Biochemist: Which surface of the target does this minibinder cover? The target is prefoldin subunit 6 from Kickxellaceae, and the binder has 72 residues.

Target sequence: MAEKRQALEKVTMALQELRKEQATLVSNHQKLDSQLQENEIVEKEFKHLKDNARIYKLIGPVLVPQEKAEATTNVQKRLEYIRDELKRVDARLKKLSEDQQTTSMDAYKLQMELQNASTSASA

Starting binder sequence: GAVVFVPVNREAAERAVRYLRERGYRAAIPDGEEDGDPDIVVVILIAEDEEEAEEQIRLLKEFLERLAAEAQ

A model of the two together, with the target as the first chain:
Amino acid sequence: MAEKRQALEKVTMALQELRKEQATLVSNHQKLDSQLQENEIVEKEFKHLKDNARIYKLIGPVLVPQEKAEATTNVQKRLEYIRDELKRVDARLKKLSEDQQTTSMDAYKLQMELQNASTSASA
Amino acid sequence: GAVVFVPVNREAAERAVRYLRERGYRAAIPDGEEDGDPDIVVVILIAEDEEEAEEQIRLLKEFLERLAAEAQ
């Protein structure tokens, strides 16, 4: 009885930690997805720019001209980085989901064992 | 057309872009560190011409000044 109650408590704490990590990763995924959408907007706008369009960087009060090719490359590098990060987060979320399912089943089994032991004692 | 890359404090950047978008401007945060500073992001202002770009910069600066004043 005491040993199984300790095991259930331990599994329950592990499940809580998995849920906390999942919440963090879901938040990170939402940030990365928003960043991806923003960078895709920028990439699309760059592709529609006319040849005479001007690209600047604001440094202090001064607009400094930027090369279109360099600016485009920088956006593409950001897209690649974000997509790679999303793949990592997606993989971790999948693993966490699997671990949560396993841990929840372990908790359920321990609860049933404790209930059965309690029922037998009262009989 | 014109495109301006504006370094903005990360804390304010999302609100600043939302402020500009609410006023009908095309602004985006393609996220990225500026000069290796994790607290600074780049806001992109997309404009029809340089006059519109200057107006967006003016509005952005005014908004950021208001946010700084509210933080005191």
């Amino acid at each position: 009885m005491a040993e199984k109650r300790q095991a259930l408590e331990k599994v329950t704490m592990a499940l809580q930690e998995l849920r906390k990590e999942q919440a963090t990763l879901v938040s990170n995924h939402q940030k990365l997805d928003s960043q991806l959408q923003e960078n895709e907007i920028v990439e699309k706008e760059f592709k529609h720019l006319k040849d005479n369009a001007r690209i600047y960087k604001l440094i202090g009060p001064v607009l400094v001209p930027q090369e279109k090719a360099e600016a485009t490359t920088n956006v593409q590098k950001r897209l690649e980085y974000i997509r790679d990060e999303l793949k990592r987060v997606d993989a971790r979320l999948k693993k966490l989901s699997e671990d949560q399912q396993t841990t929840s089943m372990d908790a359920y089994k321990l609860q049933m064992e404790l209930q059965n032991a309690s029922t037998s004692a009262s009989a | 057309g014109a495109v301006v890359f504006v370094p903005v404090n990360r804390e304010a950047a999302e609100r600043a872009v939302r402020y500009l978008r609410e006023r009908g401007y095309r602004a985006a945060i393609p996220d990225g560190e500026e000069d290796g500073d994790p607290d600074i992001v780049v806001v992109i202002l997309i404009a029809e011409d340089e006059e519109e770009a200057e107006e967006q910069i003016r509005l952005l600066k005014e908004f950021l000044e208001r946010l700084a004043a509210e933080a005191q």

Structural biologist: It covers an exposed strand edge, target R54 to L58, and the neighbouring helical faces, from Q35 to F46 and from N74 to I82. The binder's first strand pairs with that edge through backbone hydrogen bonds, while its third strand and a loop meet the helices. Every structure and binding change we discuss is a computational prediction, with no measurement behind it.

Biochemist: Each candidate is made from the best design so far and compared with it. What does A28->S + I44->V + I46->A do to the starting binder?

Structural biologist: It comes out far behind in the prediction, so the start stays. In the binder's third strand, I44 originally rests against target V42 and I46 against target E45, while A28 in the second strand grazes target E38 and V42. The variant has no reliably placed complex, so its contacts are unknown. Trimming both isoleucines plausibly removes useful nonpolar surface, but the mutations can't be judged separately.

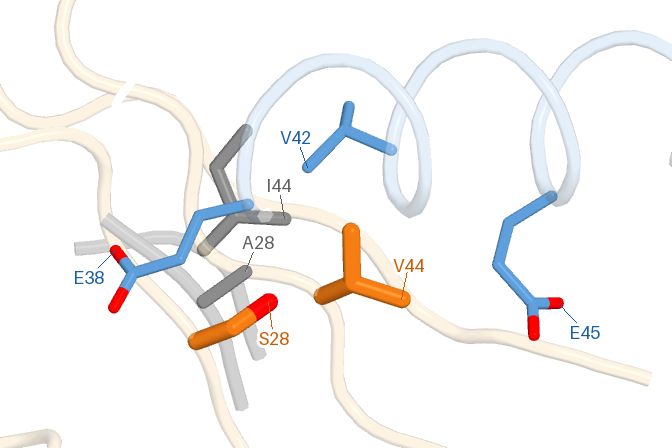
Binder I44->V + A28->S near target E38, V42 and E45, with old side chains gray, new ones orange and target residues blue. Here and below, any dashes link polar atoms that lie close in one sampled model; some don't hold up in repeat predictions, and the text doesn't count them.

Biochemist: What about P30->F, in the binder's loop?

Structural biologist: That is a better predicted binder and becomes the best design so far. The proline touches target N39; phenylalanine keeps that contact and also reaches target V75 and R78. The larger ring probably helps by filling space between the two helices, against a valine and the long arginine side chain. Elsewhere, binder D31 gains a salt bridge to target R78, and binder F5 loses contact with target A71.

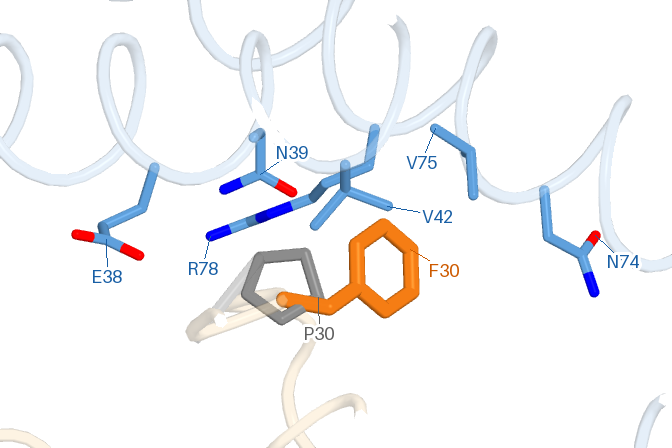
Binder P30->F among target E38, N39, V42, N74, V75 and R78.

Biochemist: How does I46->F fare in the third strand?

Structural biologist: It is predicted to bind more tightly and is carried forward. Where isoleucine meets only target E45, the ring lies against target V42, E45 and the target's own F46. Broader cover of this largely hydrophobic patch seems to outweigh two losses: binder V4's contact with target Y56, and the salt bridge from binder D31 to target R78.

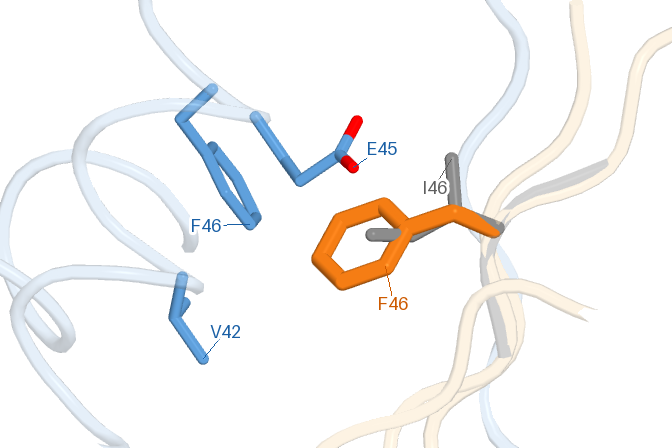
Binder I46->F beside target V42, E45 and F46.

Biochemist: And A2->V, at the beginning of the first strand?

Structural biologist: The prediction is about level, so this candidate isn't kept. Binder A2 only brushes target R54, whereas valine settles against target Y56, and binder E50 gains packing against R54. These added contacts bring no clear advantage here.

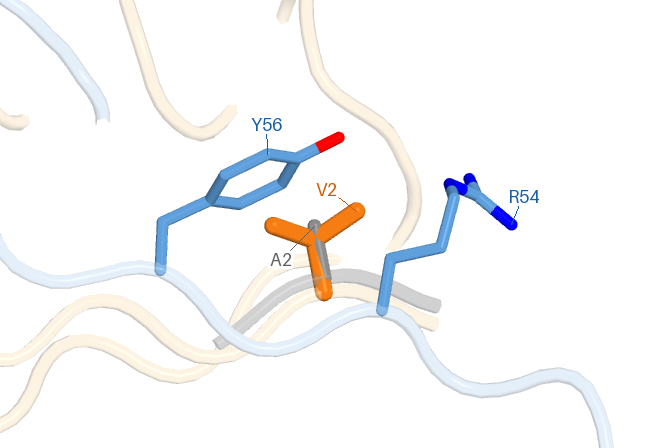
Binder A2->V with target R54 and Y56.

Biochemist: What happens with F5->L + I29->S + F46->I?

Structural biologist: It is a poorer predicted binder and is set aside. Leucine at binder position 5 preserves the strand pairing and still touches target I55 and K57, but exchanges target F46 for Y56. Binder I46 retreats to target E45, giving up V42 and F46. Binder S29 keeps the backbone hydrogen bond to target E38. Losing the two rings is the likely cost, which fits the earlier result at position 46, although the shares aren't separated.

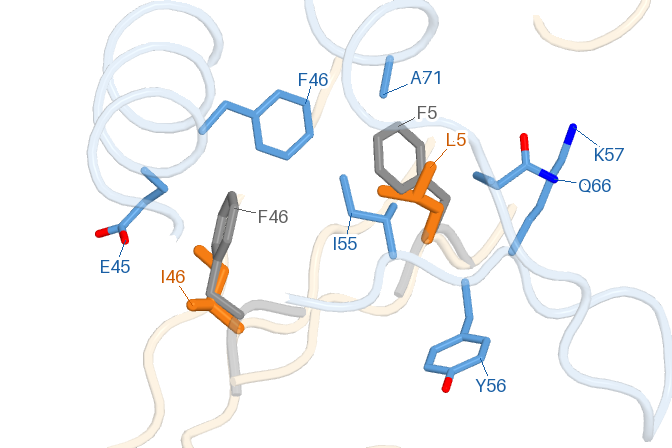
Binder F5->L + F46->I near target E45, F46, I55, Y56 and K57.

Biochemist: How about the single mutation V3->K?

Structural biologist: Predicted binding is far weaker, and valine stays. Binder V3, in the first strand, nestles against target L49 and I55 while its backbone bonds to target R54 and Y56. No dependable arrangement emerges with lysine. I infer that a long, charged side chain is hard to accommodate on this nonpolar patch, where it would have to shed water.

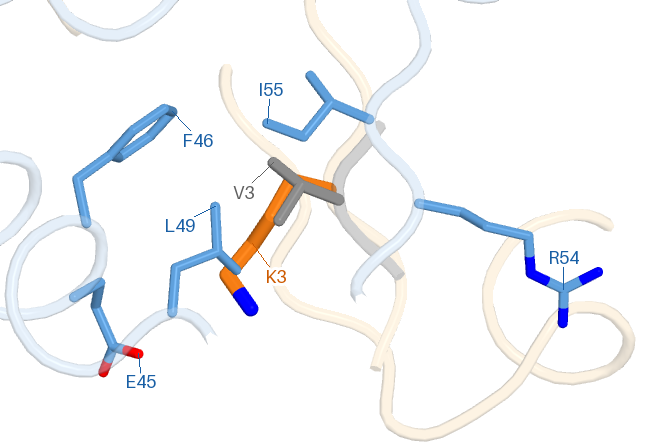
Binder V3->K near target E45, F46, L49, R54 and I55.

Biochemist: Where does A2->V + V42->P + I44->V land?

Structural biologist: Ahead in the prediction, so all three mutations enter the best design so far. Binder V2 again meets target Y56. In the third strand, binder position 42 has no persistent target contact as either valine or proline, and shortening binder I44 leaves only a light touch on target V42. Contacts also appear elsewhere: binder V4 with target Y56, binder P7 with target L58, and binder A28 with target I41.

Biochemist: Can any one of them take the credit?

Structural biologist: No. A2->V alone is about neutral, and the other two aren't isolated. The combination may seat the binder a little differently, but the contacts don't explain what the proline contributes.

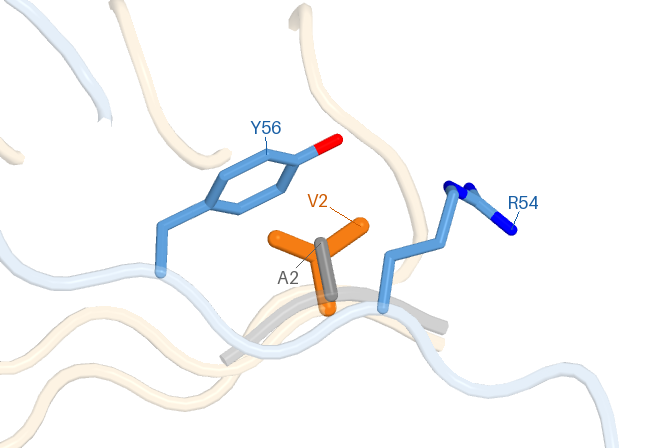
The binder's A2->V mutation beside target R54 and Y56.

Biochemist: What does E50->D do in the binder's second helix?

Structural biologist: It leaves predicted binding about the same, and E50 is retained. Glutamate lies against target R54 and Y56, with a salt bridge to the first and a hydrogen bond to the second. The shorter aspartate keeps only the salt bridge, and binder V4 loses contact with target Y56 and L63. The charge pair may be sufficient here, though no candidate removes it.

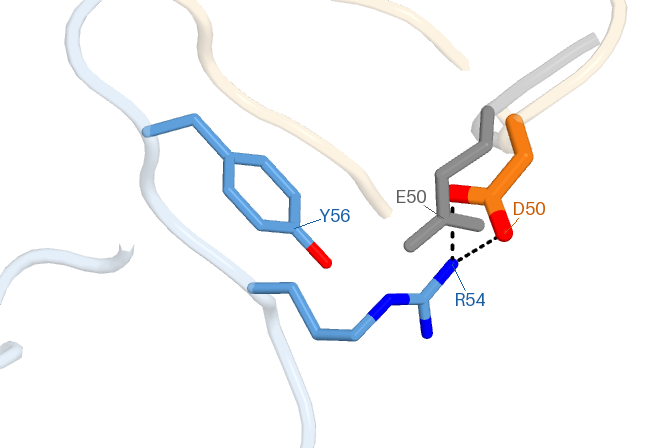
Binder E50->D next to target R54 and Y56.

Biochemist: And I29->S by itself?

Structural biologist: That is roughly a tie in the prediction, so I29 stays. Both residues, in the binder's second strand, touch target E38 and hydrogen-bond to it through their backbone. A backbone bond needs no particular side chain, which probably explains the tolerance.

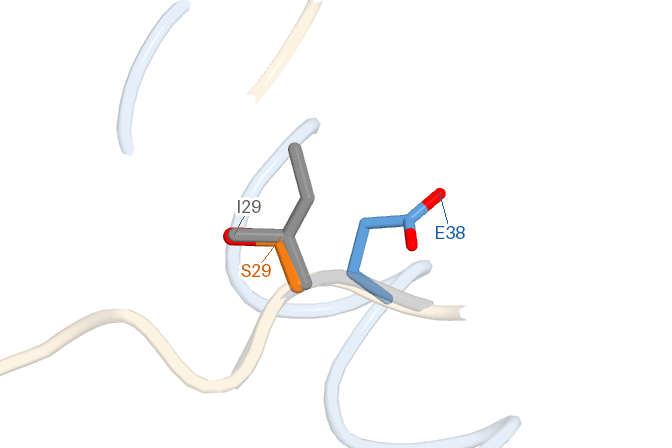
Binder I29->S alongside target E38.

Biochemist: What is the result for V4->P + G32->P + E34->D?

Structural biologist: This candidate is a much poorer predicted binder and is dropped. Beforehand, binder V4 sits against target Y56 and L63, while in the loop G32 skims target Q35 and R78, and E34 skims target Y81. The variant can't be placed with confidence. Proline restricts the backbone and lacks an amide hydrogen, so it could distort the pairing strand at position 4, but the loop mutations may also matter.

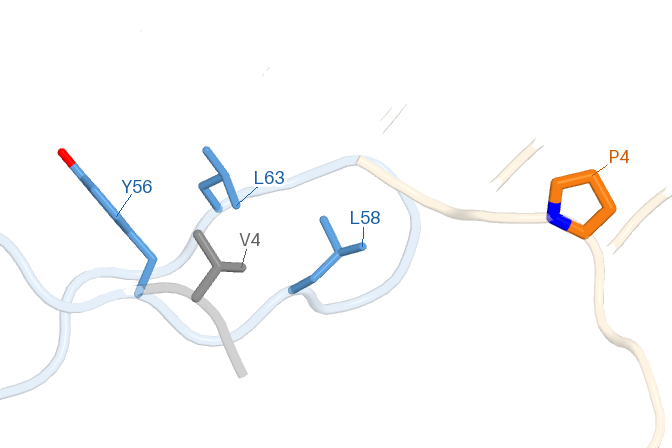
Binder V4->P, laid onto the earlier design's pose, with target Y56, L58 and L63.

Biochemist: How does V2->M + F5->P + A28->V compare?

Structural biologist: It falls far behind in the prediction, and nothing is adopted. In the best design so far, binder V2 contacts target Y56, binder A28 contacts target I41, and binder F5 lies against target F46, I55 and K57 with backbone bonds to Y56 and L58. There is no trustworthy model of the new interface. Proline at position 5 is my suspect, since it removes both the ring and a backbone hydrogen-bond donor, though it isn't tested alone.

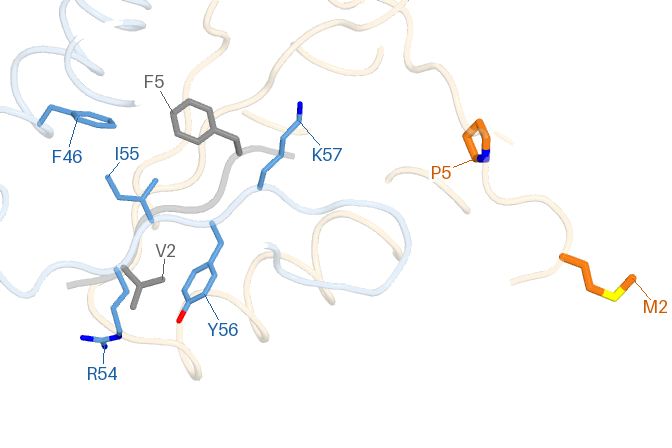
Binder F5->P + V2->M, overlaid on the earlier design's pose, with target F46, R54, I55, Y56 and K57.

Biochemist: What about V3->P + F30->M + D31->L?

Structural biologist: It is predicted to bind more weakly and isn't kept. Binder P3 still touches target F46, L49 and I55 and bonds to Y56, but both it and binder G1 lose their backbone bonds to target R54. Binder M30 retains target V42, V75 and R78 as neighbours, losing N39 and a backbone bond to R78. Binder L31 keeps the aspartate's contacts with target Q35 and N39 and adds a backbone bond to R78.

Elsewhere, binder V44 gains contact with target V42, while binder V4 and I29 lose packing against target L63 and E38, respectively. Fraying of the paired strand is a reasonable explanation, though the loop mutations may share the cost.

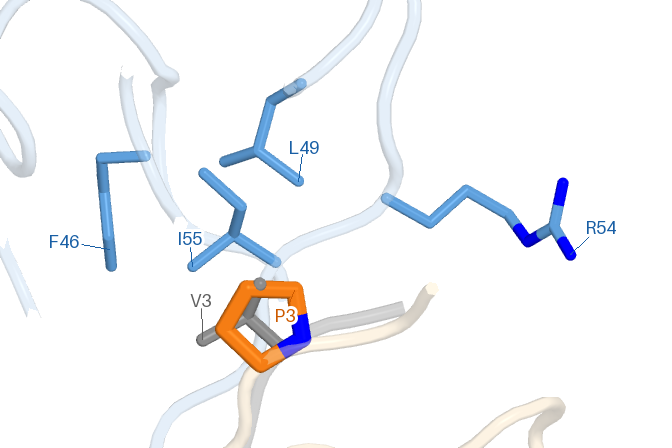
Binder V3->P near target F46, L49, R54 and I55.

Biochemist: How does E33->S fare in the loop?

Structural biologist: Predicted binding hardly moves, and E33 remains. The glutamate leans on target Y81; serine gives that up and only grazes target R78. The Y81 contact therefore looks dispensable.

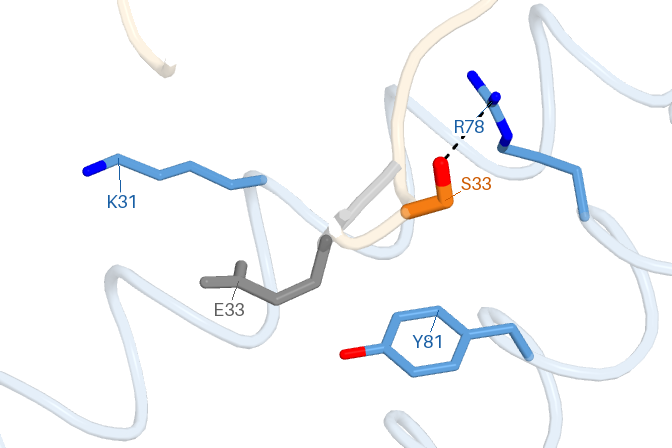
Binder E33->S with target K31, R78 and Y81.

Biochemist: And V4->P + G32->F + F46->I?

Structural biologist: The candidate is predicted to bind far more weakly and is discarded. It alters binder V4, which covers target Y56 and L63, binder G32, lightly touching target Q35 and R78, and binder F46, which spans target V42, E45 and F46. Its own placement is too uncertain to give contacts. Isoleucine is already the less favored choice at position 46, and both candidates containing V4->P fall far behind, which implicates that proline without isolating it.

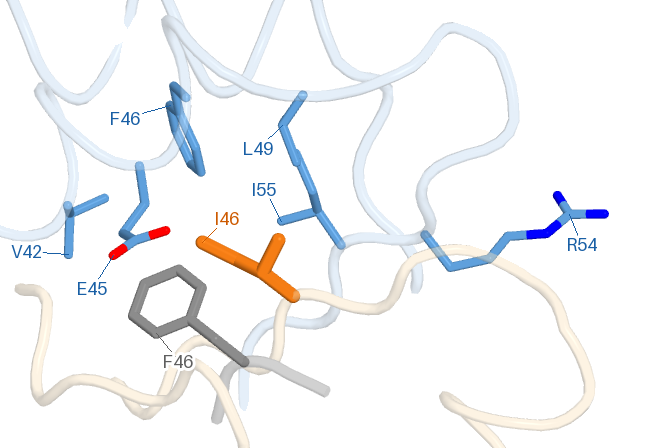
Binder F46->I near target V42, E45, F46, L49, R54 and I55.

Biochemist: What does G1->D do at the binder's amino terminus?

Structural biologist: It comes out about even in the prediction, so glycine stays. Aspartate preserves the backbone bond to target R54, adds contacts with target L49 and A53, and hydrogen-bonds to the backbone of target K50. Meanwhile, binder V4 and R26 lose packing against target Y56 and E45, respectively. The gains and losses may cancel.

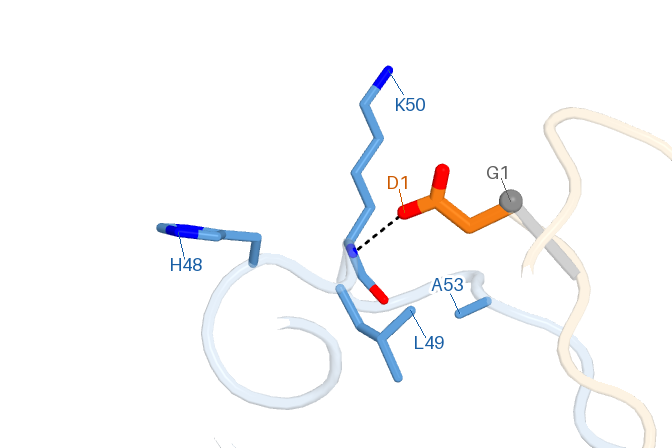
Binder G1->D beside target H48, L49, K50 and A53.

Biochemist: What happens with F5->Y?

Structural biologist: Tyrosine gives a comparable predicted binder, and F5 is retained. It touches the same target residues, F46, I55 and K57, and keeps the backbone bonds to Y56 and L58, although binder V4 loses its packing with target Y56 and L63. The site apparently tolerates a hydroxyl on the ring.

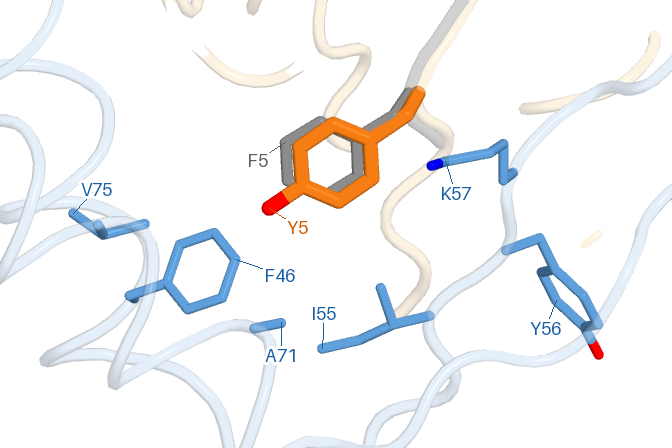
Binder F5->Y among target F46, I55, Y56, K57, A71 and V75.

Biochemist: And F5->Q?

Structural biologist: That one comes out behind in the prediction and isn't adopted. Glutamine maintains the strand pairing and the contact with target K57, and adds a hydrogen bond to target Q66, but loses target F46 and I55. The new polar bond seems a poor substitute for the hydrophobic cover that phenylalanine or tyrosine provides.

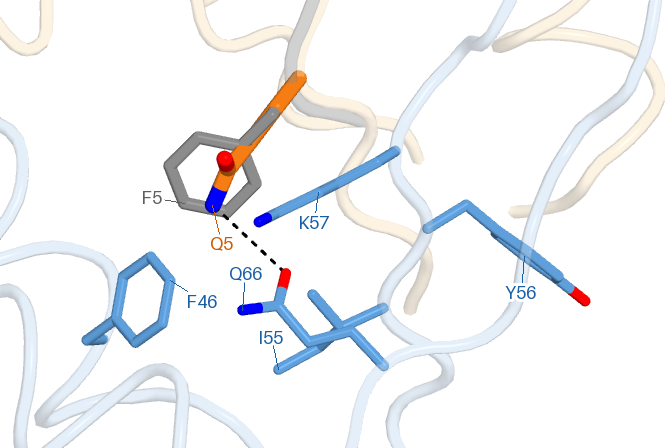
Binder F5->Q with target F46, I55, Y56, K57 and Q66.

Biochemist: Which design is best overall?

Structural biologist: The one carrying A2->V + P30->F + V42->P + I44->V + I46->F. It is a far better predicted binder than the start, with a confidently modelled interface.

Final binder sequence: GVVVFVPVNREAAERAVRYLRERGYRAAIFDGEEDGDPDIVPVVLFAEDEEEAEEQIRLLKEFLERLAAEAQ

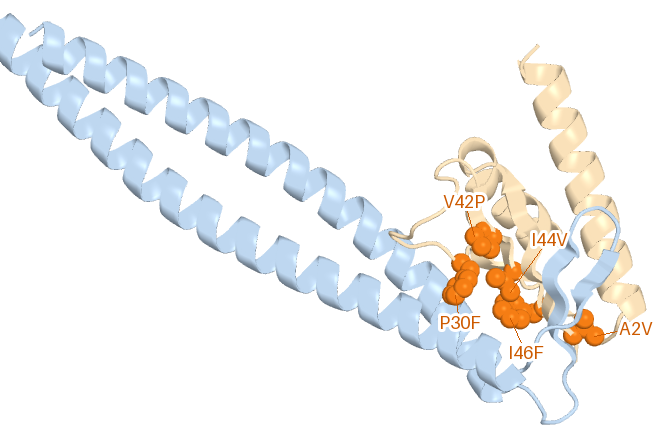
The whole final complex, with the target pale blue, the binder pale orange and side chains that differ from the start as orange spheres.

Biochemist: So what does this target want from a binder?

Structural biologist: The predictions favor an intact first strand, with binder positions 1, 3 and 5 bonded to the backbone of target R54, Y56 and L58. They favor a compact nonpolar valine at binder position 3 and an aromatic ring at 5, together covering target F46, L49 and I55. On the helices, phenylalanine is preferred at binder position 30, reaching target N39, V42, V75 and R78, and at 46, against target V42, E45 and F46.

Around that core, binder R21, R26 and E50 form salt bridges with target E38, E45 and R54, respectively, though their necessity is untested. Binder positions 1, 29, 33 and 50 tolerate the single substitutions tried. The predictions argue against lysine at position 3, against giving up the rings and, on evidence from combined mutations only, against proline at positions 3 to 5.